Q: What is the target?

A: A response regulator transcription factor from Eubacteriales, possibly just one domain of it.

Q: The target sequence is: MLKQRIKAVLRRTNLVDNELFVYEDITIDFNKMDVKKNGITIKLTAKEYRLLELLVKNSGQVLTRRTIPEKLWDTDGNFVDENALNVNIRRLRKKIEDDSKNPKYIITVFSIGYTWGKTS

The starting binder, a 76-residue minibinder, is: SREEIERRIRRLRNLLDIVKATIILATRKLISLMKSGSPSAEKKIIRIIREIRELSKARNKLAKMLLEAERELAAQ

Predicted starting complex, target first:
């Protein structure tokens, strides 16, 4: 009885988490793959969207430069060009940051990796 | 200025917390991989150990930067 209620709550929480994300002026609809900044739809390439989704869904932890390619290109990308990650981070910042040179959403952690938000 | 130093301290504390949480999660994953006994886990174990080491260096660097910022604030 209690296990079934716990499972039901987790299922509802997962549905909410899988459908919509809101953080400051960024809104992501995961079902439609639609991203809005300050209410305005932002056009992302498939790679940019996947990177954003990965960062947001792992908020509160550092995604290392080794982990990001593994999760994005797992079966085909065991050997991923490090420049491709840098380019996609830069392009994504250009589209979602107010000032890409002083990012507040996609935070660089030295040479280790990136994290989503919460440094302010 | 004092306000700039205080803002930097808050940023450093938040980032330090995130790095610490990441180390905890990576350590839990390492323990799970060690218990699995799978041949494929061996490569993953080596990778996660390396990541924990790099994260620990970042944690130590952030802690040092935070201490320095706190001393700078106290000197104001």
């Amino acid at each position: 009885m209690l296990k079934q209620r716990i499972k039901a709550v987790l299922r509802r929480t997962n549905l909410v988490d899988n459908e919509l994300f809101v953080y400051e002026d960024i809104t992501i609809d995961f079902n439609k793959m639609d991203v809005k900044k300050n209410g305005i739809t932002i056009k992302l390439t498939a790679k940019e969207y996947r990177l954003l989704e990965l960062l947001v869904k792992n908020s509160g932890q550092v995604l290392t430069r080794r982990t990001i390619p593994e999760k994005l290109w797992d079966t085909d990308g065991n050997f991923v060009d490090e420049n491709a990650l840098n380019v996609n981070i830069r392009r994504l910042r250009k589209k979602i940051e107010d000032d890409s040179k002083n990012p507040k959403y996609i935070i660089t952690v030295f040479s280790i990796g990136y994290t989503w938000g919460k440094t302010s | 200025s004092r306000e700039e130093i205080e803002r930097r301290i808050r940023r450093l504390r938040n980032l330090l917390d995130i790095v610490k949480a990441t180390i905890i999660l990576a350590t839990r994953k390492l323990i799970s991989l060690m218990k699995s006994g799978s041949p494929s886990a061996e490569k993953k174990i080596i990778r996660i150990i390396r990541e924990i080491r790099e994260l620990s260096k970042a944690r130590n660097k952030l802690a040092k930067m935070l201490l320095e910022a706190e001393r700078e604030l106290a000197a104001q």

Where do they meet?

A: Binder helix 1 lies along target Gln61, Val62 and Thr115, while helix 2 passes target Thr64, Arg66, Thr67, Glu70 and Phe110. All structures and binding outcomes here are computed predictions, not measurements. Each round modifies the reference, the best design so far.

Q: Round 1 makes R47N and R50M in helix 2. What happens?

A: Computed binding goes up, and this becomes the reference. Asn47 gives up a salt bridge to target Glu70, but Met50 rests against target Arg66, where Arg50 brought a like charge. Relieving that repulsion may help, though neither change is tested alone.

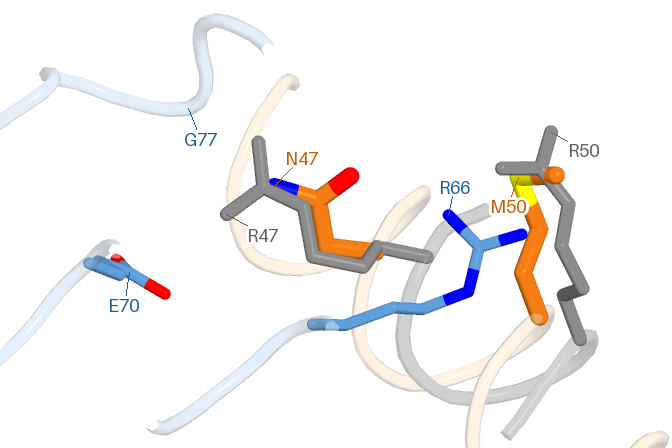
R47N and R50M near target Arg66 and Glu70, with old side chains gray, new ones orange and target residues blue. Throughout, dashed lines are the polar contacts of just the one model drawn; some don't hold up in repeat predictions, and the text doesn't count them.

Q: And A21S in helix 1 with E51D in helix 2?

A: The result is a better predicted binder, so both are kept. Ser21, like alanine, only grazes target Gly60. Asp51 trades glutamate's hydrogen bond to target Thr67 for one to Thr64 and adds a salt bridge to Arg66, suggesting that the shorter acid fits better.

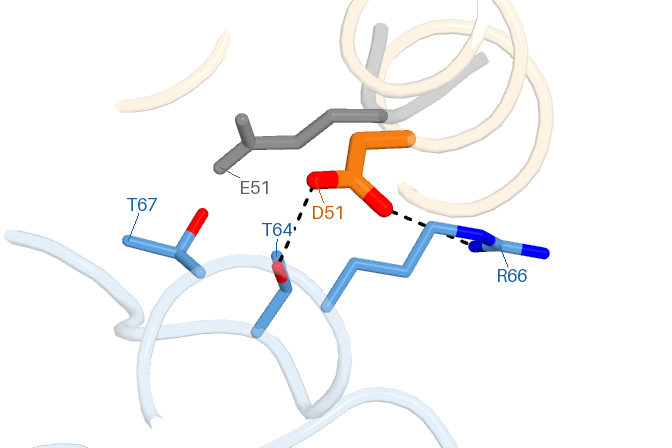
E51D beside target Thr64, Arg66 and Thr67.

Q: What do V19A and S21I do?

A: Predicted affinity is far lower, and no reliable pose emerges. In the reference, these helix 1 positions only skim the target, Val19 at Val62 and Val109, Ser21 at Gly60. Such light contacts don't explain the drop.

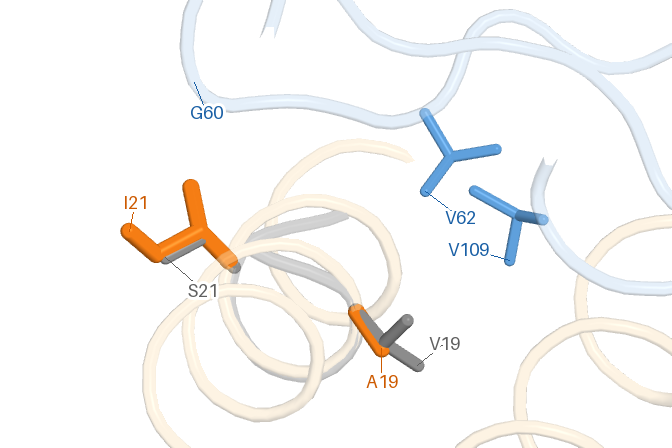
S21I and V19A overlaid on the earlier pose, near target Gly60, Val62 and Val109.

Q: Round 4 pairs D51E with L55I.

A: Computed binding goes down sharply. Glu51 hydrogen-bonds to target Thr64 and Thr67 but loses the Arg66 salt bridge, and binder Met50 also leaves that arginine. Ile55 touches target Thr64 instead of leucine's hydrophobic partners, Val62 and Ile112. Either change could be costly.

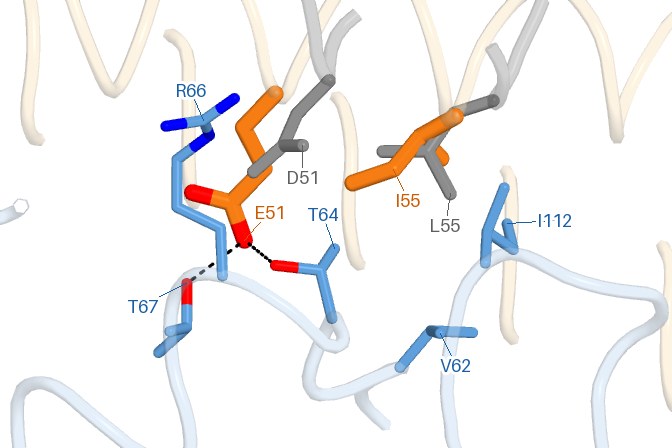
D51E and L55I among target Val62, Thr64, Arg66 and Ile112.

Q: How about V19N and M50Y?

A: They make a much poorer predicted binder. Asn19 still brushes target Val62 and Val109, but Tyr50 loses methionine's hold on target Arg66. Binder Asp51 loses its hydrogen bond to target Thr64, and binder Glu54 its salt bridge to Arg66. Perhaps the bulky ring unsettles this cluster.

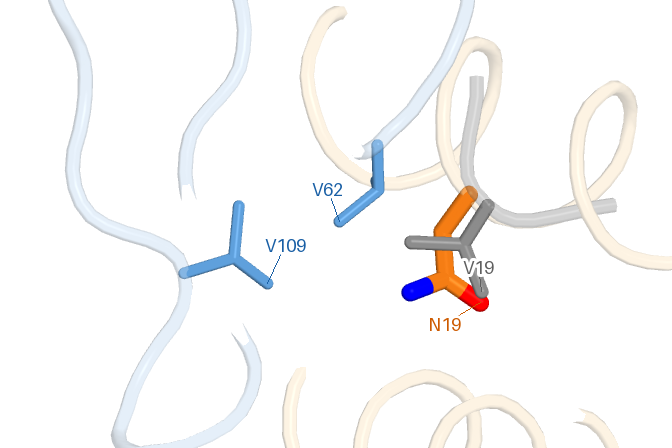
V19N near target Val62 and Val109.

Q: What comes of S21L with K61L, in helix 2?

A: Predicted affinity is much lower. Leu21 still grazes target Gly60, and Leu61 lies against target Phe110 as lysine did, so the contacts offer no explanation.

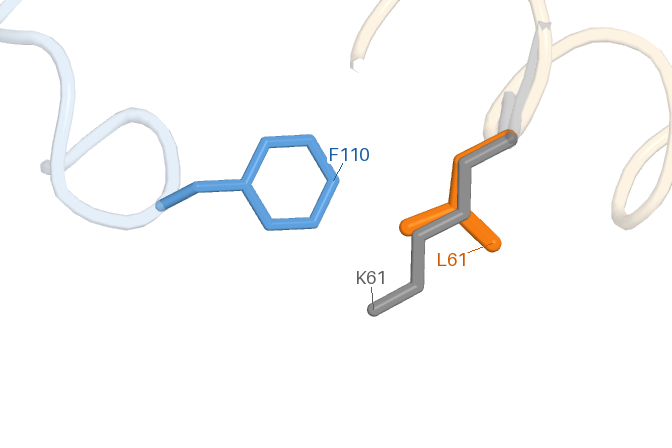
K61L beside target Phe110, with the old binder overlaid on the new pose.

Q: Round 7 brings L25H and E54W.

A: Computed binding goes far down, leaving the binder's placement uncertain. Leu25, in helix 1, rested on target Gln61, while Glu54, in helix 2, paired with target Arg66 and touched Ile112. Tryptophan cannot make that salt bridge and may crowd the spot, though histidine could also contribute.

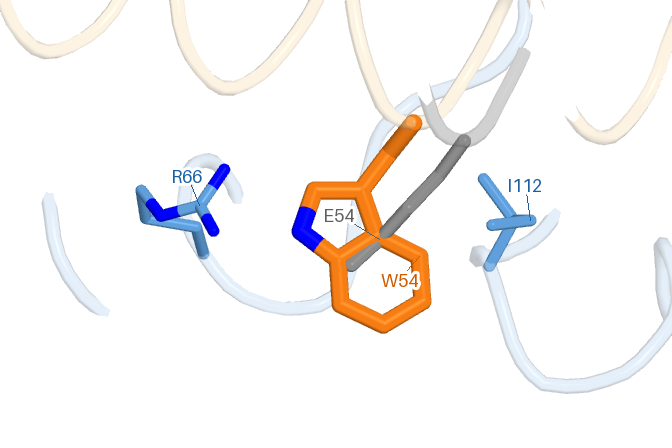
E54W with target Arg66 and Ile112.

Q: And L15H, in helix 1, with L55Q?

A: This is a far poorer predicted binder, without a dependable pose. Leu15 only skimmed target Val109 and Thr115, whereas Leu55 nestled against target Val62 and Ile112. Polar glutamine plausibly suits that hydrophobic patch badly.

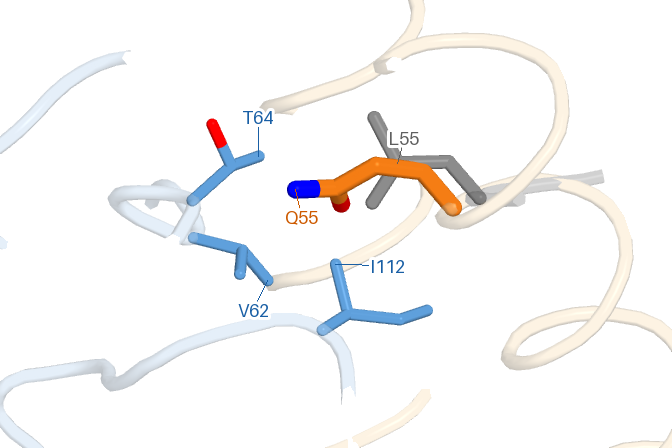
L55Q overlaid on the earlier pose, near target Val62, Thr64 and Ile112.

Q: What about L15K and N47D?

A: Predicted affinity is far lower, and the docking is uncertain. Lys15 replaces a leucine near hydrophobic target Val109, possibly an awkward place for charge. Asn47 touched target Arg66, which might be expected to welcome aspartate, but the pair shows no such benefit.

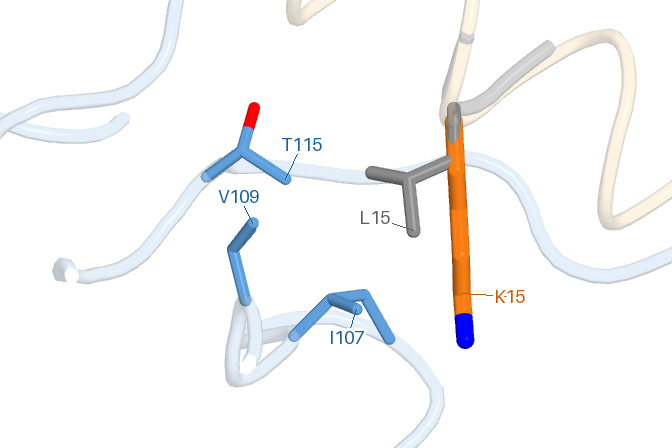
L15K overlaid on the earlier pose, near target Ile107, Val109 and Thr115.

Q: Round 10 combines L15M and I18E in helix 1.

A: Computed binding goes down steeply, with no trustworthy pose. Ile18 lay across target Gly60, Gln61 and Thr115, where burying an acid could be costly. Methionine is a mild substitute for the lightly engaged Leu15, but cannot be cleared of blame.

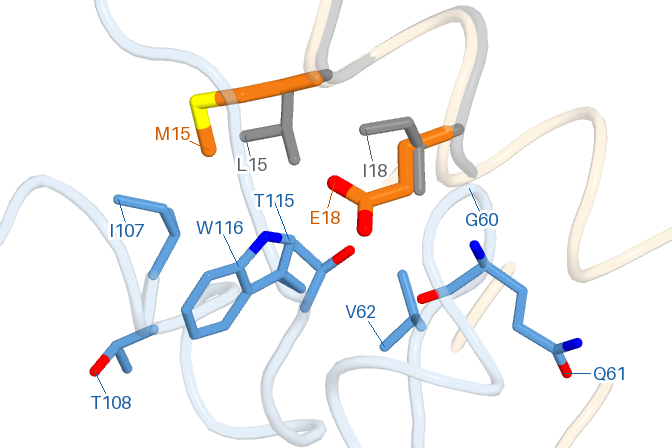
I18E and L15M overlaid on the earlier pose, near target Gly60, Gln61, Ile107 and Thr115.

Q: How do S21R and K61Q fare?

A: They give a poorer predicted binder. Arg21 gains a hydrogen bond to the backbone of target Gly60, and binder Gln61 retains the contact with target Phe110. These contacts don't account for the decline.

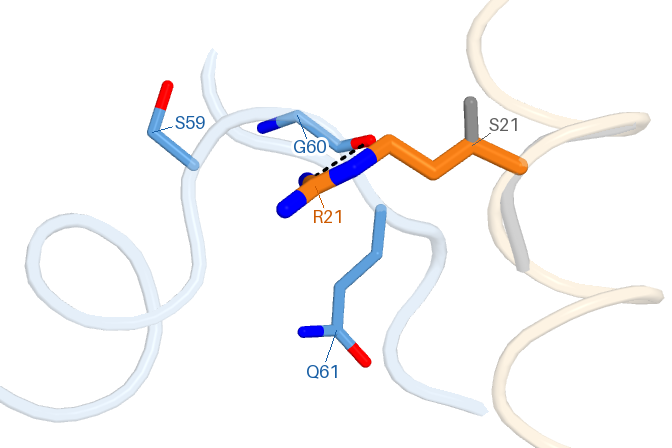
S21R beside target Ser59, Gly60 and Gln61.

Q: And N47D, E54I and M65S, all in helix 2?

A: Predicted affinity is much lower, and the binder finds no convincing position. Asn47 and Glu54 both engaged target Arg66, and Met65 covered target Phe110. Losing the salt bridge or shrinking that hydrophobic cover could each matter.

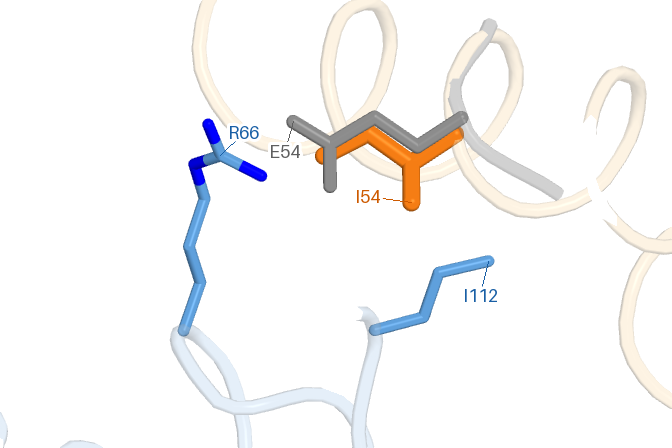
E54I overlaid on the earlier pose, near target Arg66 and Ile112.

Q: Round 13 tries I18T and P39R.

A: Computed binding is about level, so the reference stays. Thr18 keeps target Gly60 and Gln61 but lets go of Thr115, which seems dispensable. Position 39, in helix 2, has no lasting target contact either way.

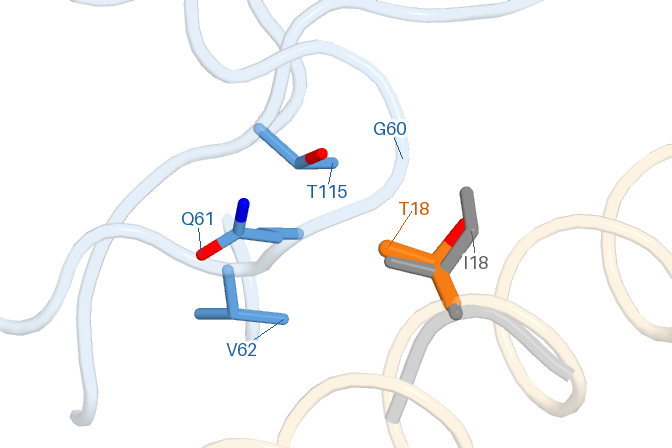
I18T among target Gly60, Gln61 and Thr115.

Q: What follows from K44Y and A58I in helix 2?

A: A much poorer predicted binder, with no credible pose. Lys44 only brushed target Glu70, while Ala58 sat against target Phe110. Isoleucine may be too large there, although it is not tested separately.

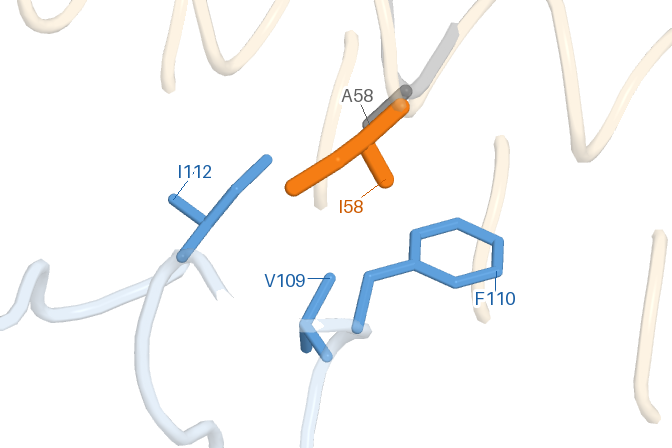
A58I overlaid on the earlier pose, near target Val109, Phe110 and Ile112.

Q: And N14E, in helix 1, with D51E?

A: Computed binding goes down heavily. Position 14 merely shifts a faint contact from target Lys118 to Thr119. Glu51 again loses the salt bridge to target Arg66, and binder Asn47 loses that arginine too, pointing to the longer acid as the likelier cause.

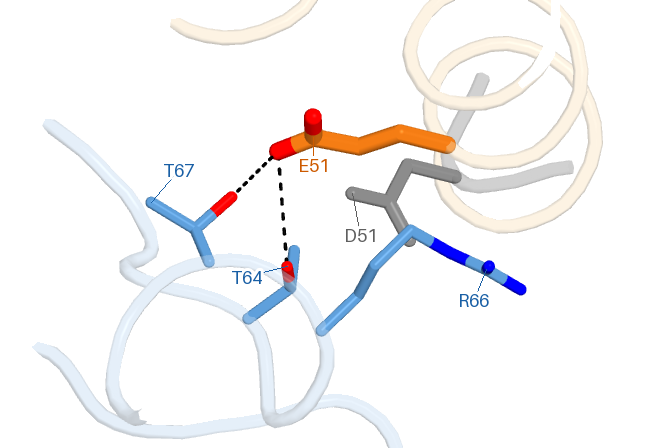
D51E beside target Thr64, Arg66 and Thr67.

Q: Round 16 makes I18T, K29R and E54D.

A: Predicted affinity is higher, making this the new reference. Thr18 again keeps target Gly60 and Gln61, and position 29, in helix 1, stays off the interface. Asp54 preserves the salt bridge to target Arg66 and the contact with Ile112, while binder Arg53 now brings a like charge near Arg66. The contacts leave the gain unexplained.

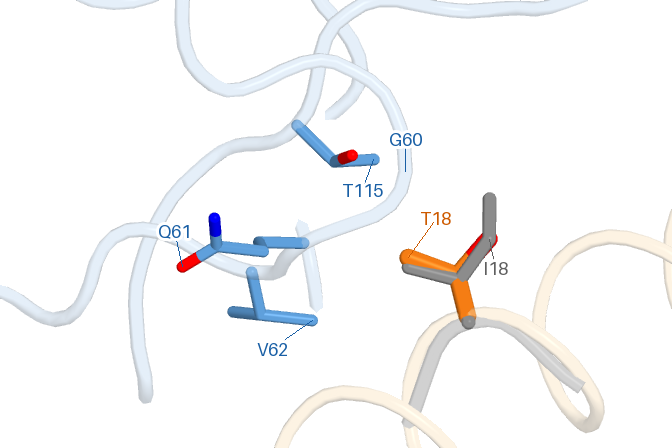
I18T near target Gly60, Gln61, Val62 and Thr115.

Q: What about T18I, T22S and D51E?

A: Computed binding goes far down. Ile18 regains target Thr115 but leaves Gly60. Ser22, in helix 1, keeps threonine's hydrogen bond to the target Val62 backbone but loses its snug fit there, probably for want of the methyl group. Glu51 forfeits both the hydrogen bond to target Thr64 and the Arg66 salt bridge.

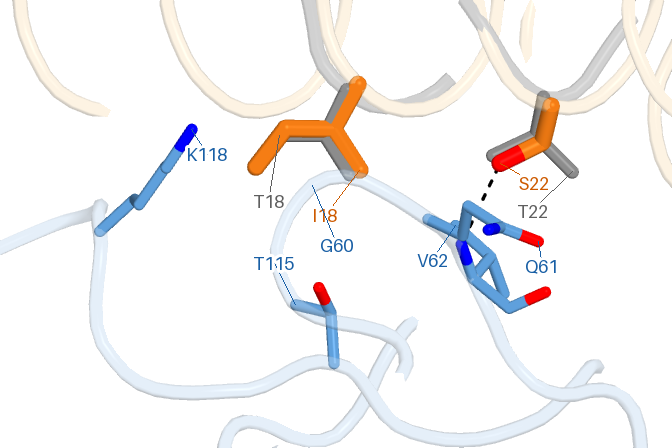
T18I and T22S near target Gly60, Gln61, Val62 and Thr115.

Q: How do D17Q and K61R compare?

A: Predicted affinity is essentially unchanged, and neither is kept. Position 17, in helix 1, remains clear of the target. Arg61 leans on target Phe110 as lysine did, consistent with either long, positive side chain serving.

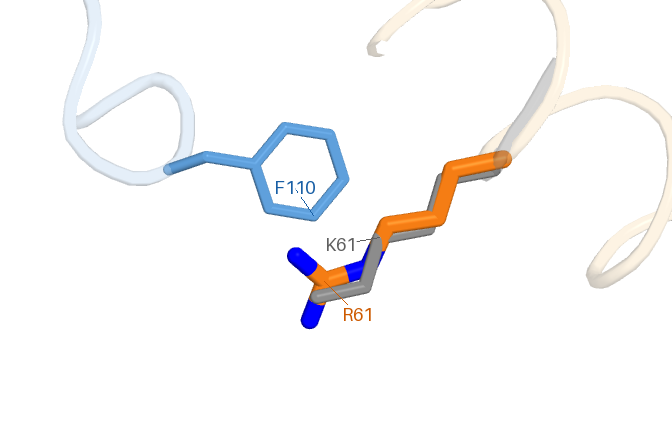
K61R beside target Phe110.

Q: And L25R with E42A?

A: This is a comparable predicted binder, so the reference holds. Arg25 keeps leucine's contact with target Gln61 and hydrogen-bonds to target Asn58, while position 42, in helix 2, stays out of contact. Binder Ser21 and Lys43 gain hydrogen bonds to target Gln61 and Asn78 respectively, without apparent net benefit.

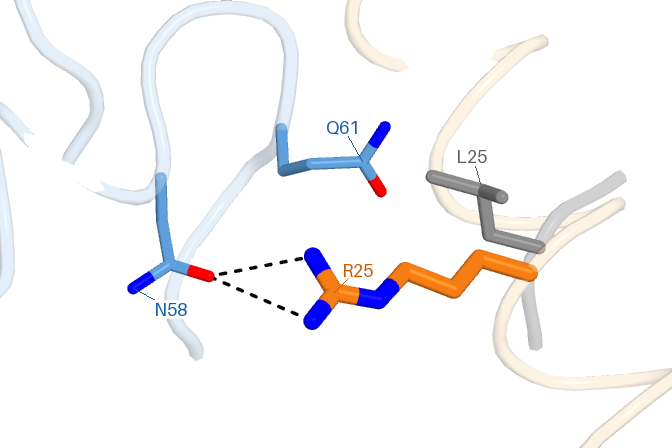
L25R beside target Asn58 and Gln61.

Q: Which design is best overall?

A: The round 16 design, a far better predicted binder than the start, with a confidently modelled interface. It carries I18T, A21S, K29R, R47N, R50M, E51D and E54D.

Its sequence is: SREEIERRIRRLRNLLDTVKSTIILATRRLISLMKSGSPSAEKKIINIIMDIRDLSKARNKLAKMLLEAERELAAQ

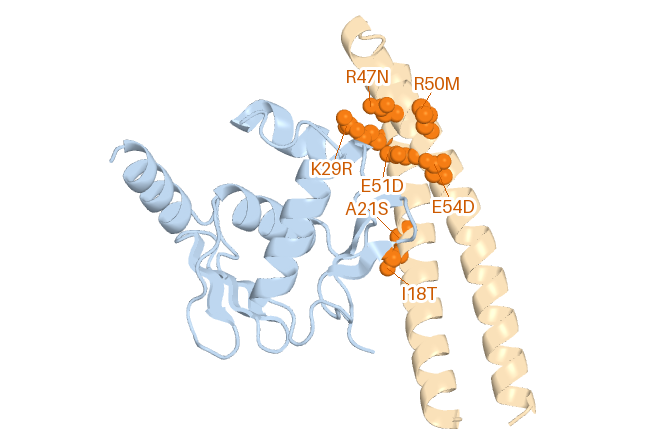
The final complex, with the target pale blue, the binder pale orange and side chains that differ from the start as orange spheres.

Q: What does this target want from a binder?

A: Around target Arg66, the predictions favor aspartate at binder position 51, an acid at 54, and uncharged Asn47 and Met50. They favor hydrophobic Leu55 against target Val62, and small Ala58, Leu62, Met65 and lysine or arginine at 61 around target Phe110. In helix 1, they favor Thr22 bonding to the target Val62 backbone, with threonine or isoleucine at 18 and leucine or arginine at 25 along target Gln61.

They disfavor glutamate at 51, which features in a large predicted loss whenever it returns. Other things to avoid are bulk at 21, 50 or 58, a non-acidic 54, an acid at 18 or 47, and replacing Leu15, Val19 or Leu55. Each warning is an inference, since changes always come in combination.